The site on this MoaD/ThiS family protein from Alphaproteobacteria poses a mixed chemical problem. It combines parts of two helices, a strand bearing both leucines and glutamates, and a loop of alanine, glycine and serine that offers little side chain to grip. A binder has to cover the nonpolar patches while satisfying the polar groups that lie among them.

The target sequence is: MKILFFGRLADSLGRELELDVPETGCTVAELRGRLAGAVSSPGVRACIDRVIVADSARVLPHHEVAFVPPLSGG

The starting binder, a 125-residue nanobody, is: QVQLQESGGGTVQPGGSLKLSCSAAPESGSSIAAMGWFRQAPGQEREFVAGIFWGNGDTYYADSVKGRFTISRDNAMNAVYLQMNSVKAEDTAVYYCAALLKSRSGGVIRVNNYWGQGTQVTVSS

Residues are numbered sequentially along each chain, without an antibody numbering scheme. None of these binders has been made or assayed, so every structure and every effect on binding is a prediction.

At the start, the binder's CDR3 runs along the target strand, with Ile109 and Val111 hydrogen bonding to target Glu18, backbone to backbone. In CDR2, Phe53 and Asn56 meet the helix around target Ser12, while framework Phe38 and Phe48 cover the loop around target Gly37. Mutations always refer to the binder, and each trial is compared with the parent sequence, the best design up to that point.

Trial 1 changes lysine 102 to tryptophan and valine 111 to lysine. The variant scores far below the parent sequence, and no reliable complex emerges. Lys102 has no lasting target contact, but Val111 rests against target Leu17 and Leu19. A long, charged side chain may suit those leucines poorly, although the tryptophan could also be responsible.

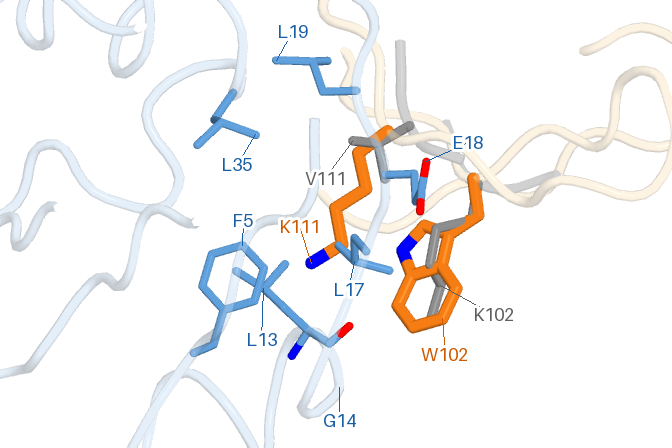
Lysine 102 to tryptophan and valine 111 to lysine, overlaid on the parent pose near target Leu17 and Leu19, with old side chains gray, new ones orange and target residues blue. Only one of the repeated predictions is pictured each time, with dashes for its possible hydrogen bonds; the text follows the consensus of the predictions, so the two can differ.

Trial 2, alanine 99 to glycine with leucine 100 to phenylalanine, is predicted to be severely damaging. In the parent, Ala99 only grazes target Ala36, while Leu100 lies against target Leu35. The variant's placement is uncertain; glycine may loosen the base of CDR3, or the rigid ring may not fit where leucine does.

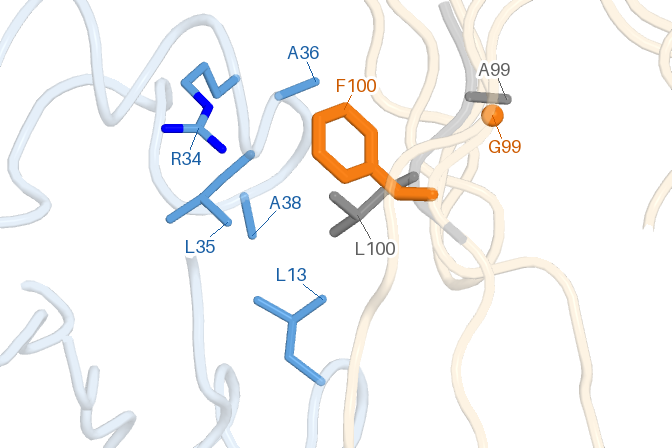
Alanine 99 to glycine and leucine 100 to phenylalanine, with target Leu35 and Ala36.

In trial 3, alanine 99 to methionine and leucine 100 to arginine together score far below the parent sequence. Again the binding geometry is unresolved. Both side chains grow, and one brings charge to the nonpolar contact with target Leu35, so crowding and burial of charge are both plausible costs.

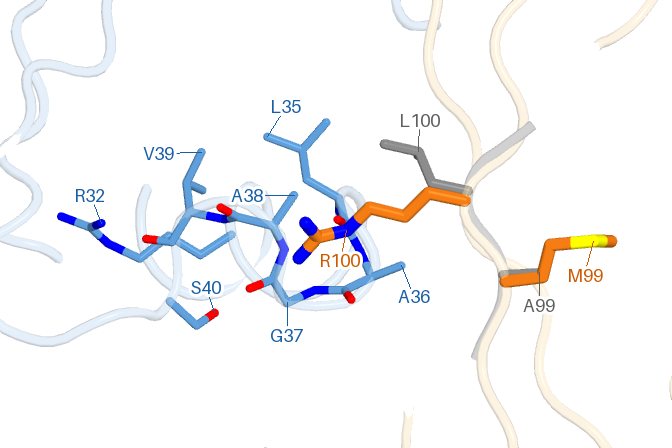
Alanine 99 to methionine and leucine 100 to arginine, overlaid on the parent pose by target Leu35 and Ala36.

Trial 4 pairs tyrosine 60 to valine with arginine 110 to proline and is predicted to be highly damaging, leaving no dependable model of the complex. Valine probably cannot reach across target Gly37 and Ala38 as Tyr60 does. Proline cannot make the salt bridges of Arg110 to target Glu18 and Asp20, and may distort the paired backbone on either side.

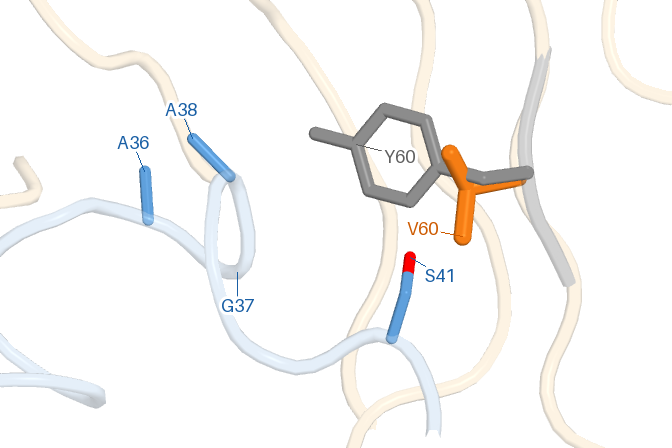
Tyrosine 60 to valine, overlaid on the parent pose near target Gly37 and Ala38.

Trial 5 takes leucine 100 to valine and arginine 110 to leucine. It scores well below the parent sequence by a wide margin, with no trustworthy docking. The first mutation shortens the side chain that meets target Leu35, and the second removes the positive charge facing target Glu18 and Asp20. Their costs cannot be separated.

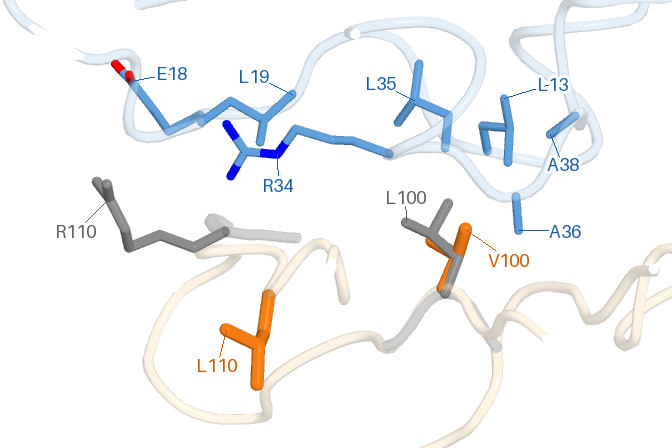
Leucine 100 to valine and arginine 110 to leucine, with target Glu18 and Leu35.

Trial 6, phenylalanine 53 to proline, scores above the parent sequence and replaces it. Phe53 touches target Ser12, Leu13 and Ala38, whereas proline keeps only Ser12. Binder Asn56 trades its hydrogen bond to Ser12 for packing, Tyr60 leaves target Gly37, and Asn113 moves its hydrogen bond from the backbone of target Ala36 to Arg34. These contacts do not explain the gain, which might come from a stiffer CDR2.

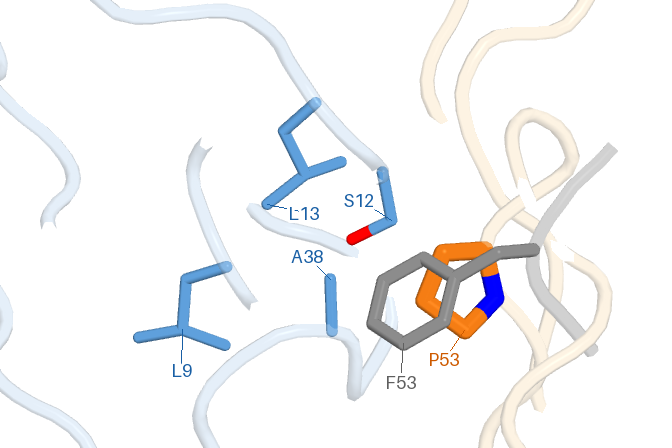
Phenylalanine 53 to proline, with target Ser12, Leu13 and Ala38.

Trial 7 adds leucine 100 to proline and arginine 110 to lysine to the Pro53 design, a pair predicted to be severely damaging. The model cannot place the binder with any certainty. Lysine preserves the charge that pairs with target Asp20, so suspicion leans toward proline, which constrains the backbone and shortens the reach to target Leu35. Neither is tested alone.

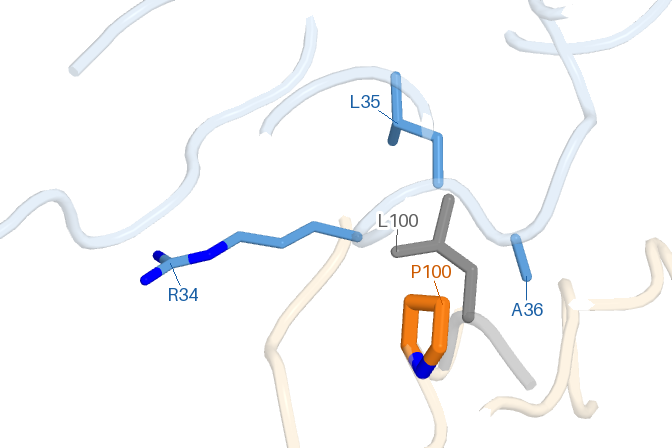
Leucine 100 to proline, with target Arg34, Leu35 and Ala36.

With valine 111 to tyrosine and asparagine 113 to methionine, trial 8 scores far below the parent sequence. No credible arrangement is found. Tyrosine may be too large for the spot beside target Leu17 and Leu19, and the methionine side chain cannot reproduce the hydrogen bond from Asn113 to target Arg34.

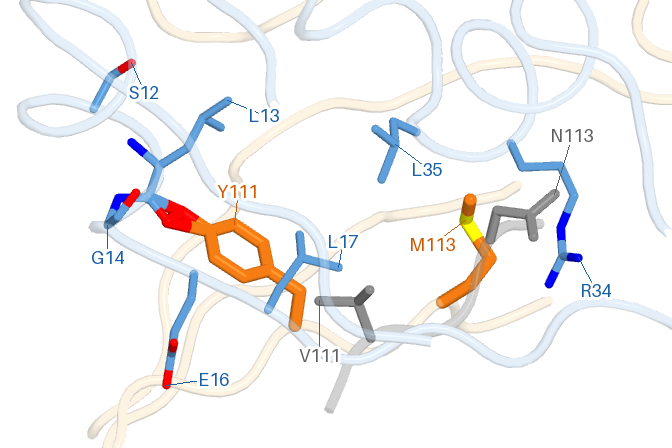
Valine 111 to tyrosine and asparagine 113 to methionine, with target Leu17 and Arg34.

Trial 9 combines isoleucine 109 to tyrosine with arginine 110 to asparagine. The pair is predicted to be highly damaging, and the interface becomes uncertain. Ile109 leans on target Leu17 while pairing with the Glu18 backbone, and its branched side chain favors strand geometry. A larger ring could upset this fit, while neutral asparagine gives up the salt bridge to target Asp20.

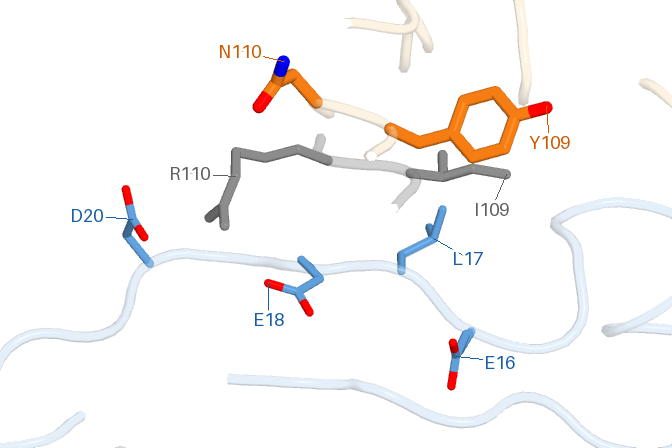
Isoleucine 109 to tyrosine and arginine 110 to asparagine, with target Leu17, Glu18 and Asp20.

In trial 10, glycine 51 to alanine and alanine 98 to tryptophan score far below the parent sequence, without a well-defined complex. Binder Gly51 just brushes target Ala36 and Gly37, and Ala98 sits against that same alanine. Added bulk, especially an indole ring, may hold the target loop away.

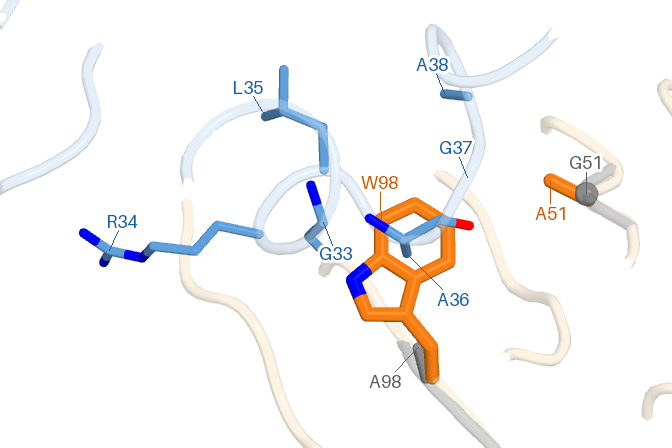
Glycine 51 to alanine and alanine 98 to tryptophan, overlaid on the parent pose by target Ala36 and Gly37.

Trial 11 changes only glycine 51 to isoleucine and is predicted to be severely damaging. The binder no longer docks convincingly, and here a single mutation accounts for it. The faint contact of Gly51 with target Ala36 and Gly37 evidently does not mean spare room: a side chain may block the loop or disturb the nanobody's own packing.

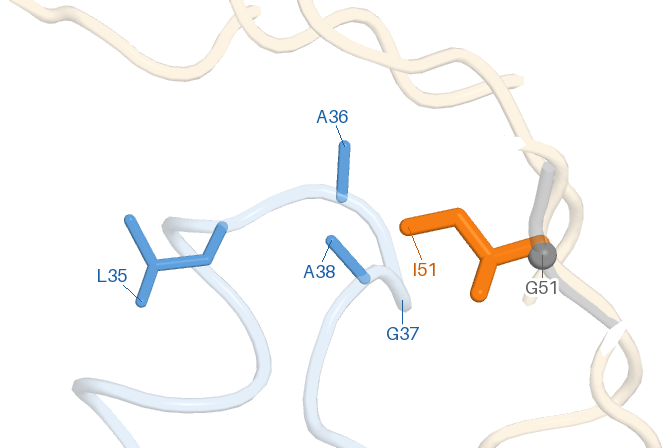
Glycine 51 to isoleucine, overlaid on the parent pose by target Ala36 and Gly37.

Trial 12, glycine 51 to aspartate with asparagine 113 to threonine, scores far below the parent sequence and yields no reliable geometry. Aspartate brings bulk and charge near target Ala36 and Gly37, consistent with position 51 needing to stay small. Threonine may also alter the hydrogen bond to target Arg34.

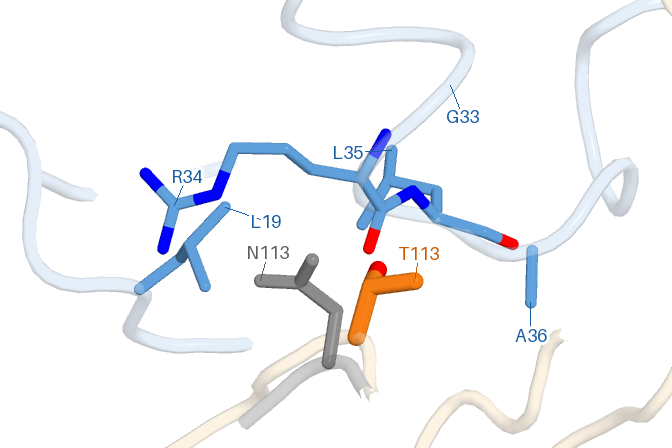
Asparagine 113 to threonine, overlaid on the parent pose near target Arg34 and Ala36.

Trial 13 changes glycine 36 to leucine, which is predicted to be highly damaging. This CDR1 glycine makes only marginal contact with target Ala36, yet the variant has no clear binding mode. As at position 51, the absence of a side chain may be what lets the loop approach or keeps the binder properly folded.

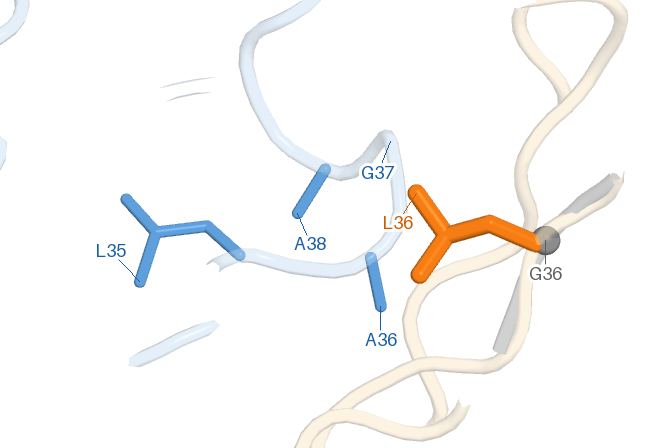
Glycine 36 to leucine, overlaid on the parent pose by target Leu35, Ala36 and Gly37.

Trial 14, proline 53 to tyrosine with valine 111 to alanine, is predicted to be advantageous, and both mutations enter the parent sequence. Tyr53 extends from target Ser12 to Leu13 and Ala38, as phenylalanine did, and adds a hydrogen bond to the Ala38 backbone. Ala111 loses target Leu19 but keeps Leu17 and the backbone pairing with Glu18.

Elsewhere, binder Asn56 hydrogen bonds to Ser12 again, and Tyr60 both packs against Gly37 and bonds to its backbone. Binder Phe38 loses contact with target Gly33, and Asn113 loses its bond to Arg34. Better anchoring of the loop backbone is a plausible source of the gain, but neither mutation is isolated.

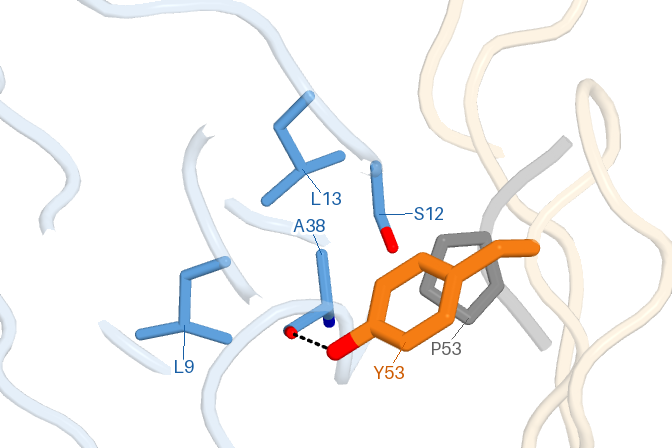
Proline 53 to tyrosine, with target Ser12, Leu13 and Ala38.

Trial 15, aspartate 58 to asparagine, scores below the parent sequence. Neither residue holds a consistent target contact, yet the binder shifts. Its Phe38 loses target Ala36 and Gly37, and Phe48 loses Ser40. Phe48 and Tyr53 now touch Ala36, and Tyr53 bonds to the backbone of target Leu35. The aspartate may help organize CDR2, though the contacts do not show how.

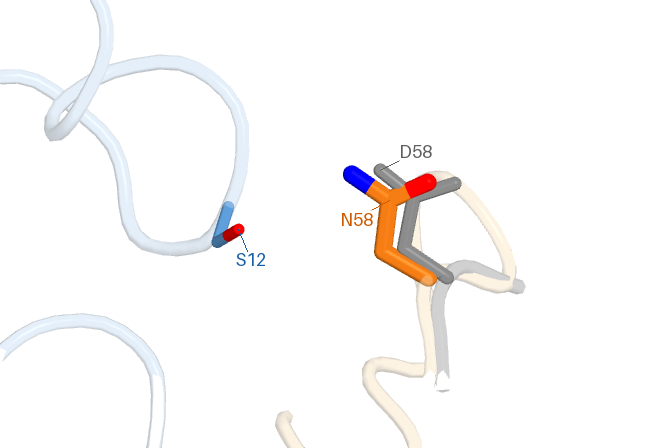
Aspartate 58 to asparagine near target Ser12, with the parent binder overlaid on the variant's pose.

Trial 16 changes glycine 55 to arginine and asparagine 113 to serine. It scores above the parent sequence, and both mutations are carried forward. Where Gly55 has no stable contact, arginine hydrogen bonds to the backbone of target Asp11 and lies against Ser12. The smaller Ser113 keeps the packing on target Arg34, bonds to its backbone and also touches Ala36. Each adds a backbone hydrogen bond at a different helix, so either or both could supply the gain.

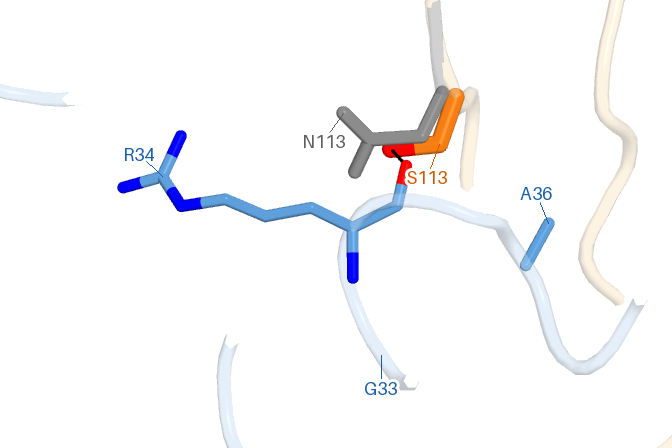
Asparagine 113 to serine, with target Gly33, Arg34 and Ala36.

In trial 17, arginine 55 to lysine is predicted to be tolerated, with no clear change, and the parent keeps arginine. Lysine retains the hydrogen bond to the target Asp11 backbone but not the packing on Ser12. That packing appears dispensable, and either long, basic donor seems to serve.

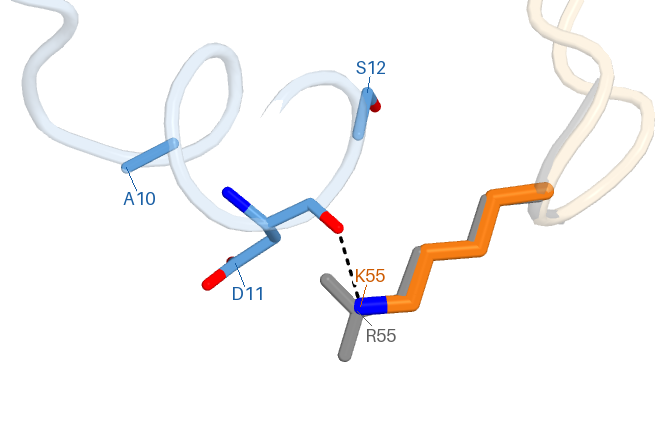
Arginine 55 to lysine, with target Ala10, Asp11 and Ser12.

Trial 18, tyrosine 53 to arginine, scores about level with the parent sequence, so tyrosine stays. Arginine preserves the contacts with target Ser12 and Leu13 and the bond to the Ala38 backbone, while adding Leu9 and a hydrogen bond to Ser41. Packing on Ala38 passes to binder Ala34. However, Asn56 loses its bond to Ser12 and Ser113 leaves target Ala36. The gains and losses may cancel, and an aromatic ring is apparently optional here.

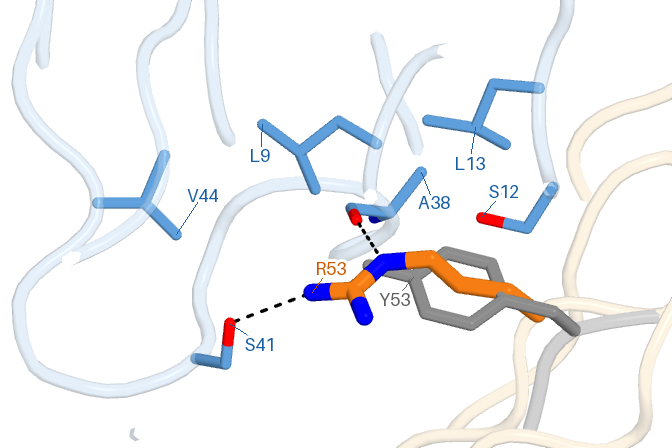
Tyrosine 53 to arginine, with target Leu9, Ser12, Leu13, Ala38 and Ser41.

Trial 19, tyrosine 60 to leucine, is predicted to be damaging and is not kept. Leucine still touches target Ser41 but loses both the packing on Gly37 and the hydrogen bond to its backbone. Glycine leaves its backbone exposed, which probably suits a flat ring with a hydroxyl better than an aliphatic side chain.

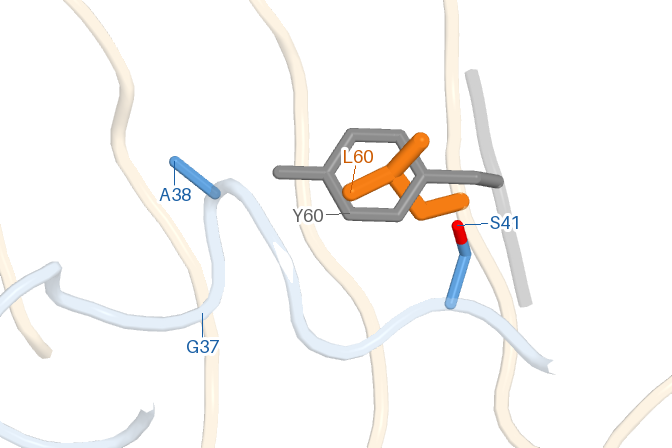
Tyrosine 60 to leucine, with target Gly37, Ala38 and Ser41.

The best design overall comes from trial 16 and carries Tyr53, Arg55, Ala111 and Ser113. It scores far above the starting nanobody, and its interface is modelled with confidence.

Its sequence is: QVQLQESGGGTVQPGGSLKLSCSAAPESGSSIAAMGWFRQAPGQEREFVAGIYWRNGDTYYADSVKGRFTISRDNAMNAVYLQMNSVKAEDTAVYYCAALLKSRSGGVIRANSYWGQGTQVTVSS

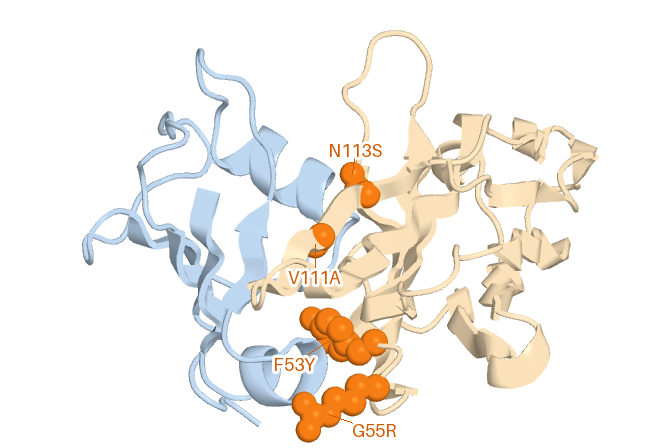
The final complex, with the target pale blue, the binder pale orange and the side chains that differ from the start as orange spheres.

The predictions favor a binder that satisfies this target's backbone while covering its small side chains. On the binder, that means tyrosine or arginine at 53 for target Ala38, arginine or lysine at 55 for Asp11, tyrosine at 60 for Gly37, and a small polar residue such as serine at 113 for Arg34. Framework Phe38 and Phe48 cover the target loop, and Asn56 bonds to target Ser12. In CDR3, Ile109 and a compact residue at 111 pair with target Glu18 and pack against Leu17, while Leu100 meets Leu35.

The clearest things to avoid are bulk at binder Gly36 and Gly51, leucine in place of Tyr60, and asparagine in place of Asp58. Large residues at 98 and 111 and replacements of Leu100 or Arg110 also look unfavorable, but those are tested only in pairs, and Arg110 is not among the final design's steady contacts.